# Designing a minibinder for a Shewanella DUF1318 protein

Our target was a DUF1318 domain-containing protein from Shewanella.

Target sequence: MKSRFALATAVCLTSLLWCATAWAMTLQQAKTARLVGEQANGYLGVVIPSPETQQLVLTVNAERKHYYQIIAERNKISLDKIATLAAQKAIEAAEPGHMIQTPQGKWLKK

Starting binder: PSPQKIRKIIILFLFIIEIIILYKKLEEIRRRRKNGGGGEEEEEEEKILSIQLILNIYQVIIQIQELQ

Predicted starting complex, target first:
């Protein structure tokens, strides 16, 4: 009887771990399919418009803006400066084949 | 492991190395300012390096999430 509880507990914990990974695929999938890309201003940009890409970009950029606002307030520096510094990091981290934006606003495949 | 996953791990490792370098630079600048050094230029450098450190940590978190 106690061994069945241990097995059920292990199955539940394993299942929860598998469910947690499903949500993270949406942004990686969009980047790999070249539907979105990193802009020069520090925010994600839509390369190929669809309801899904527009909603994804809005969600990601709201989180990024919130984070940039915290950093800007704490360091007494403009939001735009923080976003520009973050853009450098995001573009450096972009994988080959992902879309990045030049300072002139042009989309390139990395 | 796939070549794409290996590249992500390499990129993650490079950001972690930069975090260590930035932390050591920032610690050194803070020591110099404590010892009476530090005009306006050194205060600005400390601010920029601390922001770069925070942004590198943010990228590491993003890279870890993308590996999962």
């Amino acid at each position: 009887m106690k061994s069945r509880f241990a097995l059920a507990t292990a199955v539940c914990l394993t299942s929860l771990l598998w469910c947690a990974t499903a949500w993270a695929m949406t942004l990686q999938q969009a980047k790999t399919a070249r539907l979105v890309g990193e802009q020069a201003n520090g925010y994600l940009g839509v390369v190929i418009p669809s309801p899904e890409t527009q909603q994804l970009v809005l969600t990601v950029n709201a989180e990024r803006k919130h984070y940039y606002q915290i950093i800007a307030e704490r360091n007494k520096i403009s939001l735009d400066k923080i976003a520009t510094l973050a853009a450098q990091k995001a573009i450096e981290a972009a994988e080959p084949g992902h879309m990045i934006q030049t300072p002139q606003g042009k989309w390139l495949k990395k | 492991p796939s070549p794409q996953k290996i590249r992500k791990i390499i990129i993650l490792f490079l950001f972690i190395i930069e975090i260590i370098i930035l932390y050591k630079k920032l610690e050194e600048i803070r020591r110099r300012r404590k010892n009476g050094g530090g005009g306006e230029e050194e205060e600005e450098e400390e601010k920029i390096l601390s922001i770069q450190l925070i942004l590198n940590i943010y990228q590491v978190i993003i890279q870890i999430q993308e590996l999962q």

The structures and outcomes here were computed, not measured, so experiments might tell a different story.

## Trial 1: R7F and Q65R

We began with R7F and Q65R. In the binder's first helix, R7 rested against target P96; in its second, Q65 grazed target A24. Introducing both improved predicted binding, and this design became the reference, our running best. F7 spread across target A94, E95 and P96, while R65 met target A20 and W23 and formed a salt bridge with E63. Either the ring's packing or the charge pairing could have helped.

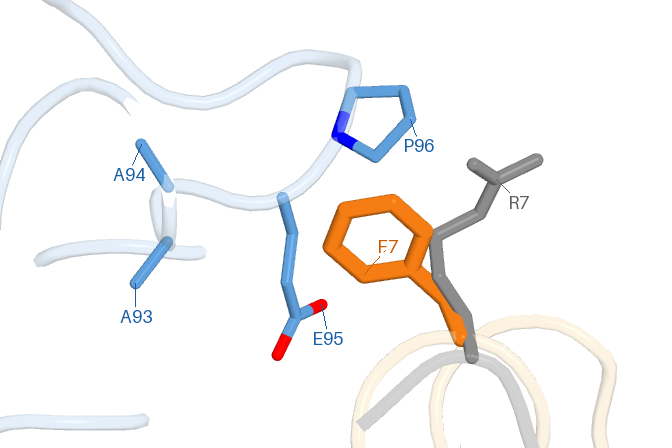
R7F near target A93 to P96, with the old side chain gray, the new one orange and target residues blue. Only one of the repeated predictions is pictured each time, with dashes for its possible hydrogen bonds; the description keeps to bonds found in a majority of the models.

## Trial 2: Q59R

Q59R changed a second-helix residue lying against target A93. With it, modelled affinity fell sharply, and the reference stood. No reliable pose emerged, so we could only suspect that a long, positive side chain fitted poorly near target K89.

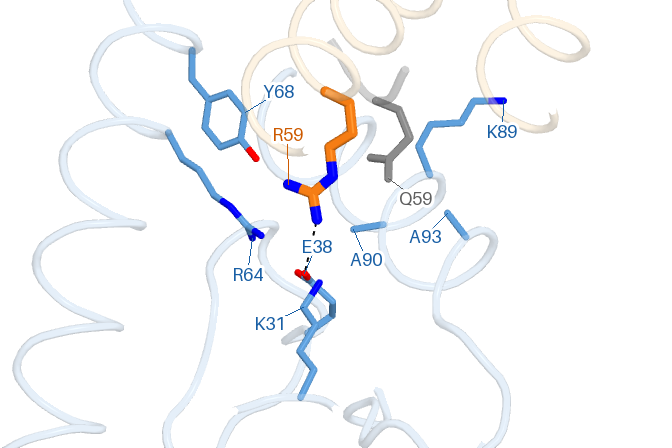
Q59R amid target residues including R64, Y68, K89 and A93.

## Trial 3: I51L and R65H

Next came I51L and R65H. Binder I51 nestled among target N75, I77 and I82, while R65 touched target A20, W23 and E63. In the prediction, these substitutions greatly weakened binding, and both were dropped. The binder could not be placed with confidence. Altered branching at 51 or a lost salt bridge at 65 might have been responsible.

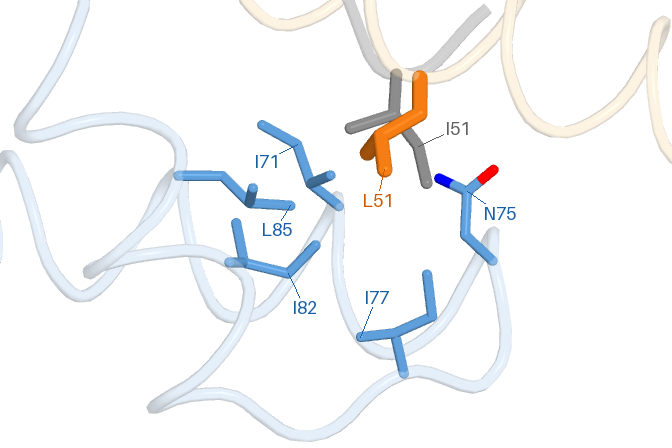
I51L beside target I71, N75, I77, I82 and L85.

## Trial 4: Q4E and F15L

Q4E and F15L altered the first helix, where Q4 brushed target E95 and F15 covered target K89 and A93. Introducing them brought a decline in predicted binding, so neither stayed. E4 still only brushed E95, and L15 had no lasting contact, although binder E18 gained a salt bridge to K89. Leucine perhaps lacked the ring's reach, or the neighbouring glutamates repelled each other.

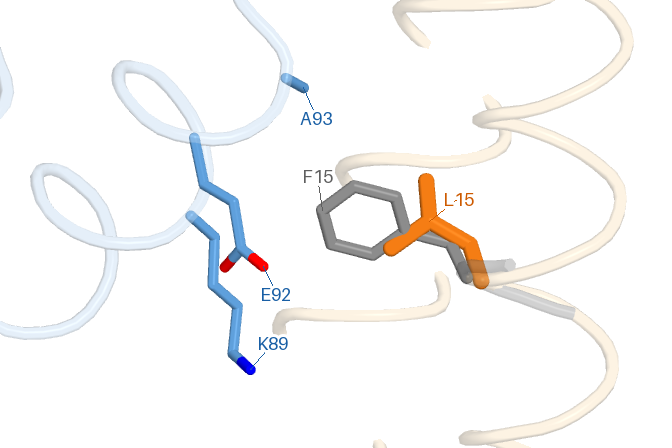
F15L beside target K89, E92 and A93.

## Trial 5: K5E and Q63L

K5E and Q63L involved peripheral binder residues: K5 had no regular partner, and Q63 skimmed target A93. With this pair, computed affinity dropped steeply, and we kept the reference. There was no dependable pose, and the earlier contacts did not explain the loss.

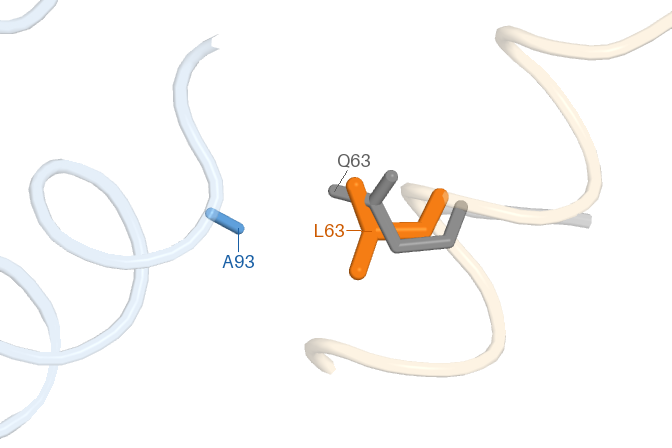
Q63L near target A93, with the variant overlaid on the earlier pose.

## Trial 6: Q52H

Q52H replaced a second-helix glutamine that hydrogen-bonded to target K89. In the model, this substitution strengthened binding, giving us a new reference. H52 kept the hydrogen bond and also pressed against K89. Lysine has a hydrocarbon stem beneath its charged tip, and a polar ring plausibly suited both parts.

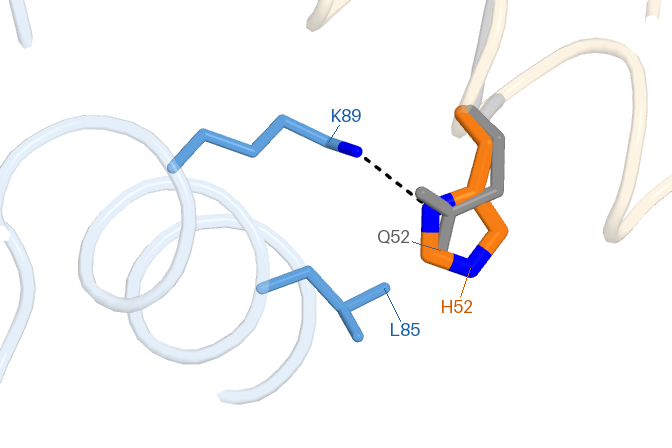
Q52H beside target L85 and K89.

## Trial 7: I11M and I48M

I11M and I48M put a methionine in each helix. Binder I11 had touched target A93, while I48 lacked a consistent contact. Introducing them improved predicted binding, and both were carried forward. M11 lay against target E92 and M48 just reached target L85, though binder K47 lost its hydrogen bond to the target's K76 backbone. Longer, flexible side chains may have followed the surface better.

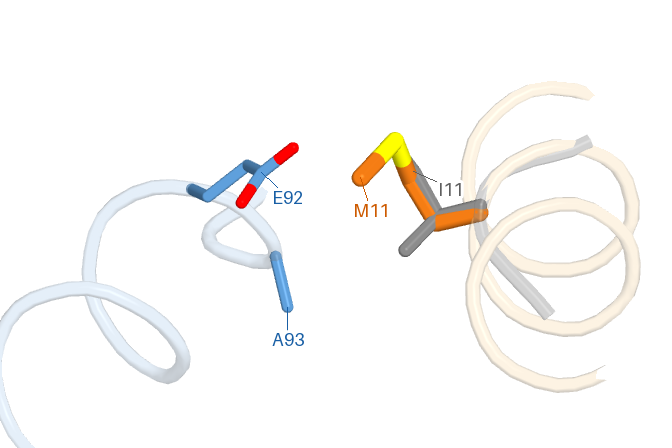
I11M beside target E92 and A93.

## Trial 8: Q4S, I54Q and Q63I

Then came Q4S, I54Q and Q63I. Binder I54 leaned on target I71, while Q4 and Q63 grazed target E95 and A93, respectively. With all three, predicted affinity rose, and the reference moved on.

S4 hydrogen-bonded to E95. Q54 still met I71, hydrogen-bonded to target R74 and made a backbone hydrogen bond with target Y67; I63 had no stable partner. Binder M48, L55 and Y58 gained packing against target L85, I71 and Y68, respectively, while binder K8 lost its packing on E95. The added polar bonds may have helped, but no substitution was tested alone.

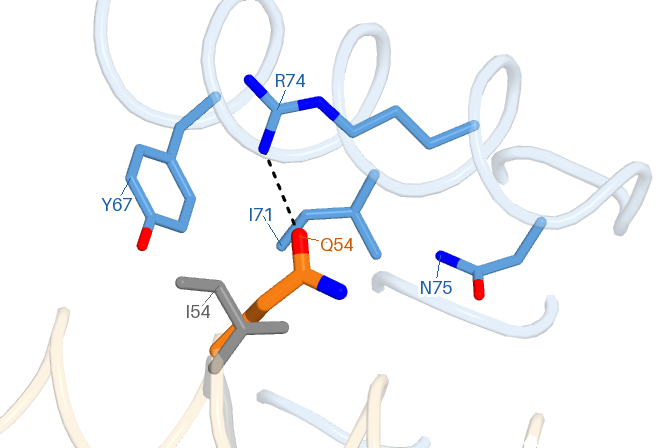
I54Q beside target Y67, I71, R74 and N75.

## Trial 9: F15N, I51V and Q68E

This trial combined F15N, I51V and Q68E. Binder F15 covered target K89 and A93, I51 sat among target I71, N75, I77 and I82, and the binder's terminal Q68 was unengaged. The substitutions weakened modelled binding and were discarded. N15 and E68 held no contacts, V51 missed I77, and binder H52 and N56 lost their hydrogen bonds to K89. Smaller side chains probably loosened the fit, even though binder M11 and Q59 picked up A93.

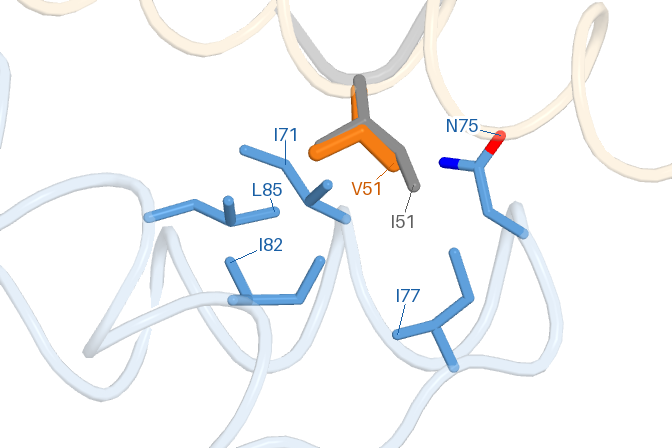
I51V beside target I71, N75, I77, I82 and L85.

## Trial 10: L55N

L55N changed a second-helix leucine surrounded by target I71, L85, A86 and K89. Introducing it produced a large decline in predicted binding, leaving the reference in place. No convincing pose remained. Asparagine likely paid the cost of burying a polar group in a mostly nonpolar patch.

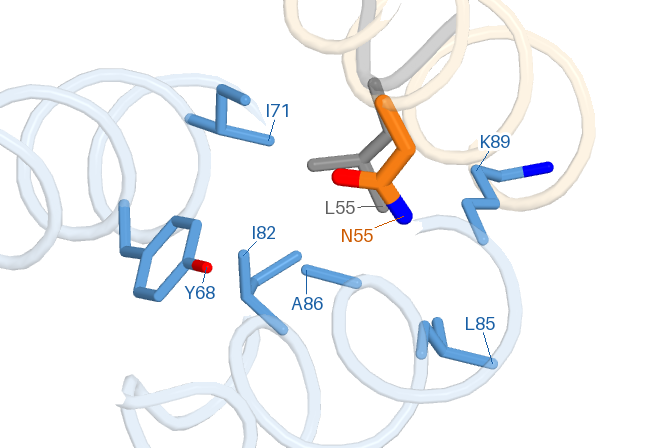
L55N overlaid on the earlier pose, near target I71, L85, A86 and K89.

## Trial 11: K8R, F15H and Q68I

Next were K8R, F15H and Q68I. Binder K8 had a hydrogen bond to target Q28 and a salt bridge to E95; binder F15 lay over target K89 and A93, and Q68 was free. With these, computed affinity fell sharply, and none was kept.

R8 and H15 retained only glancing contacts, and I68 found no partner. Binder M11 moved from target E92 to A93, while binder N56 and Y58 lost packing on target K89 and Y68, respectively. Preserving a charge and a ring was apparently insufficient, perhaps because shape and polarity mattered too.

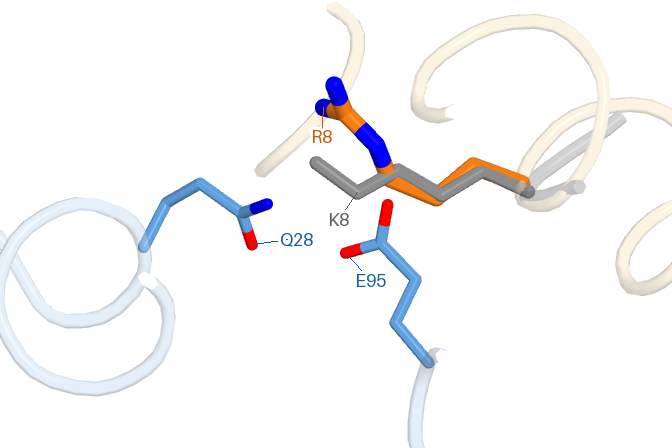
K8R beside target Q28 and E95.

## Trial 12: K47R and Q59M

K47R and Q59M changed second-helix residues resting on target N75 and K89, respectively. In the prediction, they left binding about as it was, so the reference held. R47 added hydrogen bonds to the target backbone at N75 and K76, M59 touched target K89 and A90, and binder M11 reached target A93. The extra contacts brought no evident benefit.

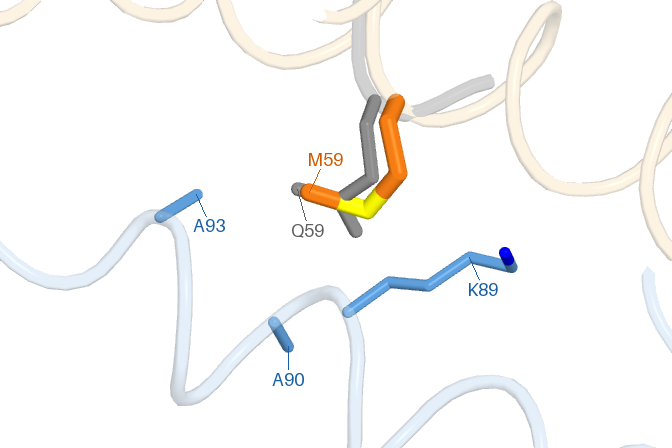
Q59M beside target K89, A90 and A93.

## Trial 13: G39S

G39S lay in the binder's connecting loop, where glycine made no sustained target contact. Introducing it gave essentially no shift in predicted binding, and it was not adopted. Serine stayed clear of the target too, which probably explained the result.

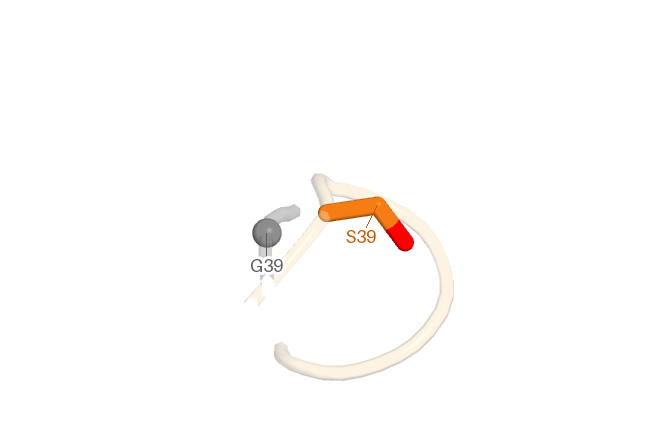
G39S, with no target residue close enough to draw.

## Trial 14: K47R, N56D and Q59M

K47R and Q59M returned alongside N56D. Binder K47 touched target N75, while N56 and Q59 touched target K89, N56 also hydrogen-bonding to it. With these, modelled affinity stayed roughly level, and the reference was unchanged. R47 and M59 repeated their earlier contacts, and binder D56 and E18 formed salt bridges with K89. Binder M11 gained target A93, but M48 lost target L85. Lost packing, or the cost of stripping water from charges, may have offset the gains.

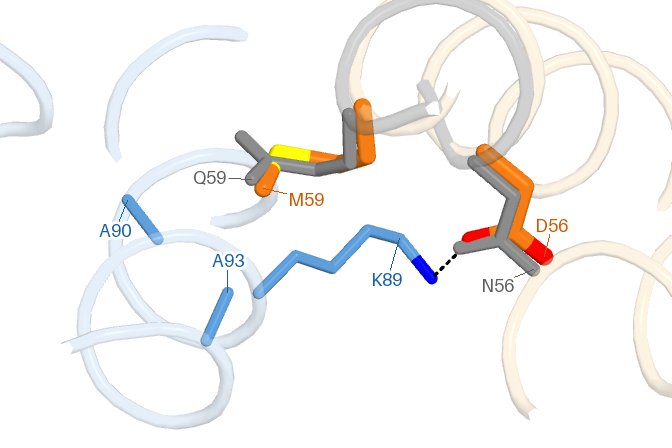
Q59M and N56D beside target K89, A90 and A93.

## Trial 15: K47R and E66A

Here K47R came with E66A. Binder K47 rested on target N75, and E66, late in the second helix, formed a salt bridge with target K31. The pair greatly weakened predicted binding and was rejected. The pose shifted: A66 had no partner, R47 sat near the target's positive K31 and R64, and binder K8 and M48 lost their holds on target Q28 and L85. Since K47R was tolerated elsewhere, the missing salt bridge seemed the likelier cause.

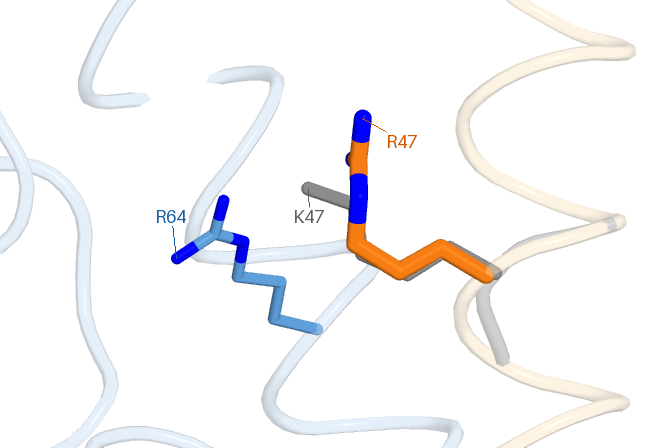
K47R near target R64, with the old binder overlaid on the new pose.

## Trial 16: K47R and N56D

K47R and N56D revisited the binder's contacts with target N75 and K89. Introducing them made little difference to predicted binding, and the reference remained. R47 lay against N75, while binder D56 and E18 paired with K89's charge. The neutral hydrogen bond had apparently served about as well.

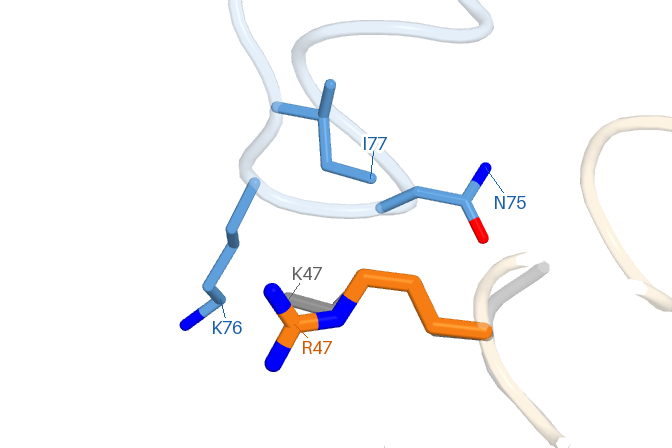
K47R beside target N75, K76 and I77.

## What the predictions favored

The best design came from trial 8, carrying Q4S, R7F, I11M, I48M, Q52H, I54Q, Q63I and Q65R. Its predicted binding was far better than the starting design's, and its interface was modelled with confidence.

Final binder: PSPSKIFKIIMLFLFIIEIIILYKKLEEIRRRRKNGGGGEEEEEEEKMLSIHLQLNIYQVIIIIRELQ

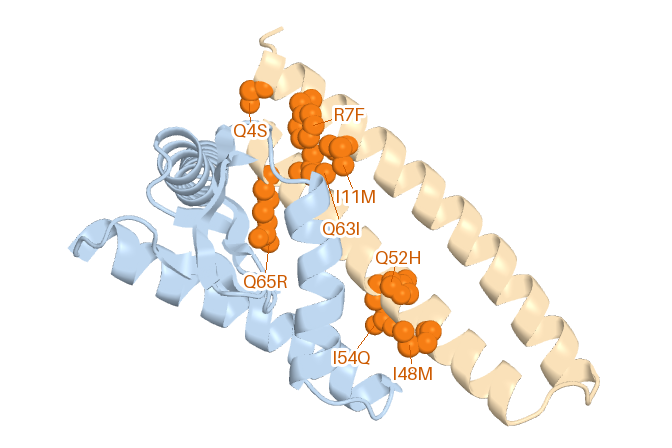
The final complex, with the target pale blue, the binder pale orange and side chains that differ from the start as orange spheres.

So what did this target want? The predictions favored a nonpolar centre, with binder I51 and L55 against the patch around target I71, I82 and L85, and binder Y58 beside target Y67 and Y68. On the first helix, bulky F7, M11 and F15 covered the target from K89 to P96.

Around that centre, they favored matched polar partners: binder H52 and N56 for target K89, Q54 for target R74, S4 and K8 for target E95, R65 for target E63, and E66 for target K31.

The clearest things to avoid in the binder were asparagine at 55 and arginine at 59. Every replacement of K8, F15, I51 or E66 also accompanied weaker predicted binding, although always alongside other substitutions. Extra contacts from binder positions 47, 56 and 59 offered no clear predicted gain.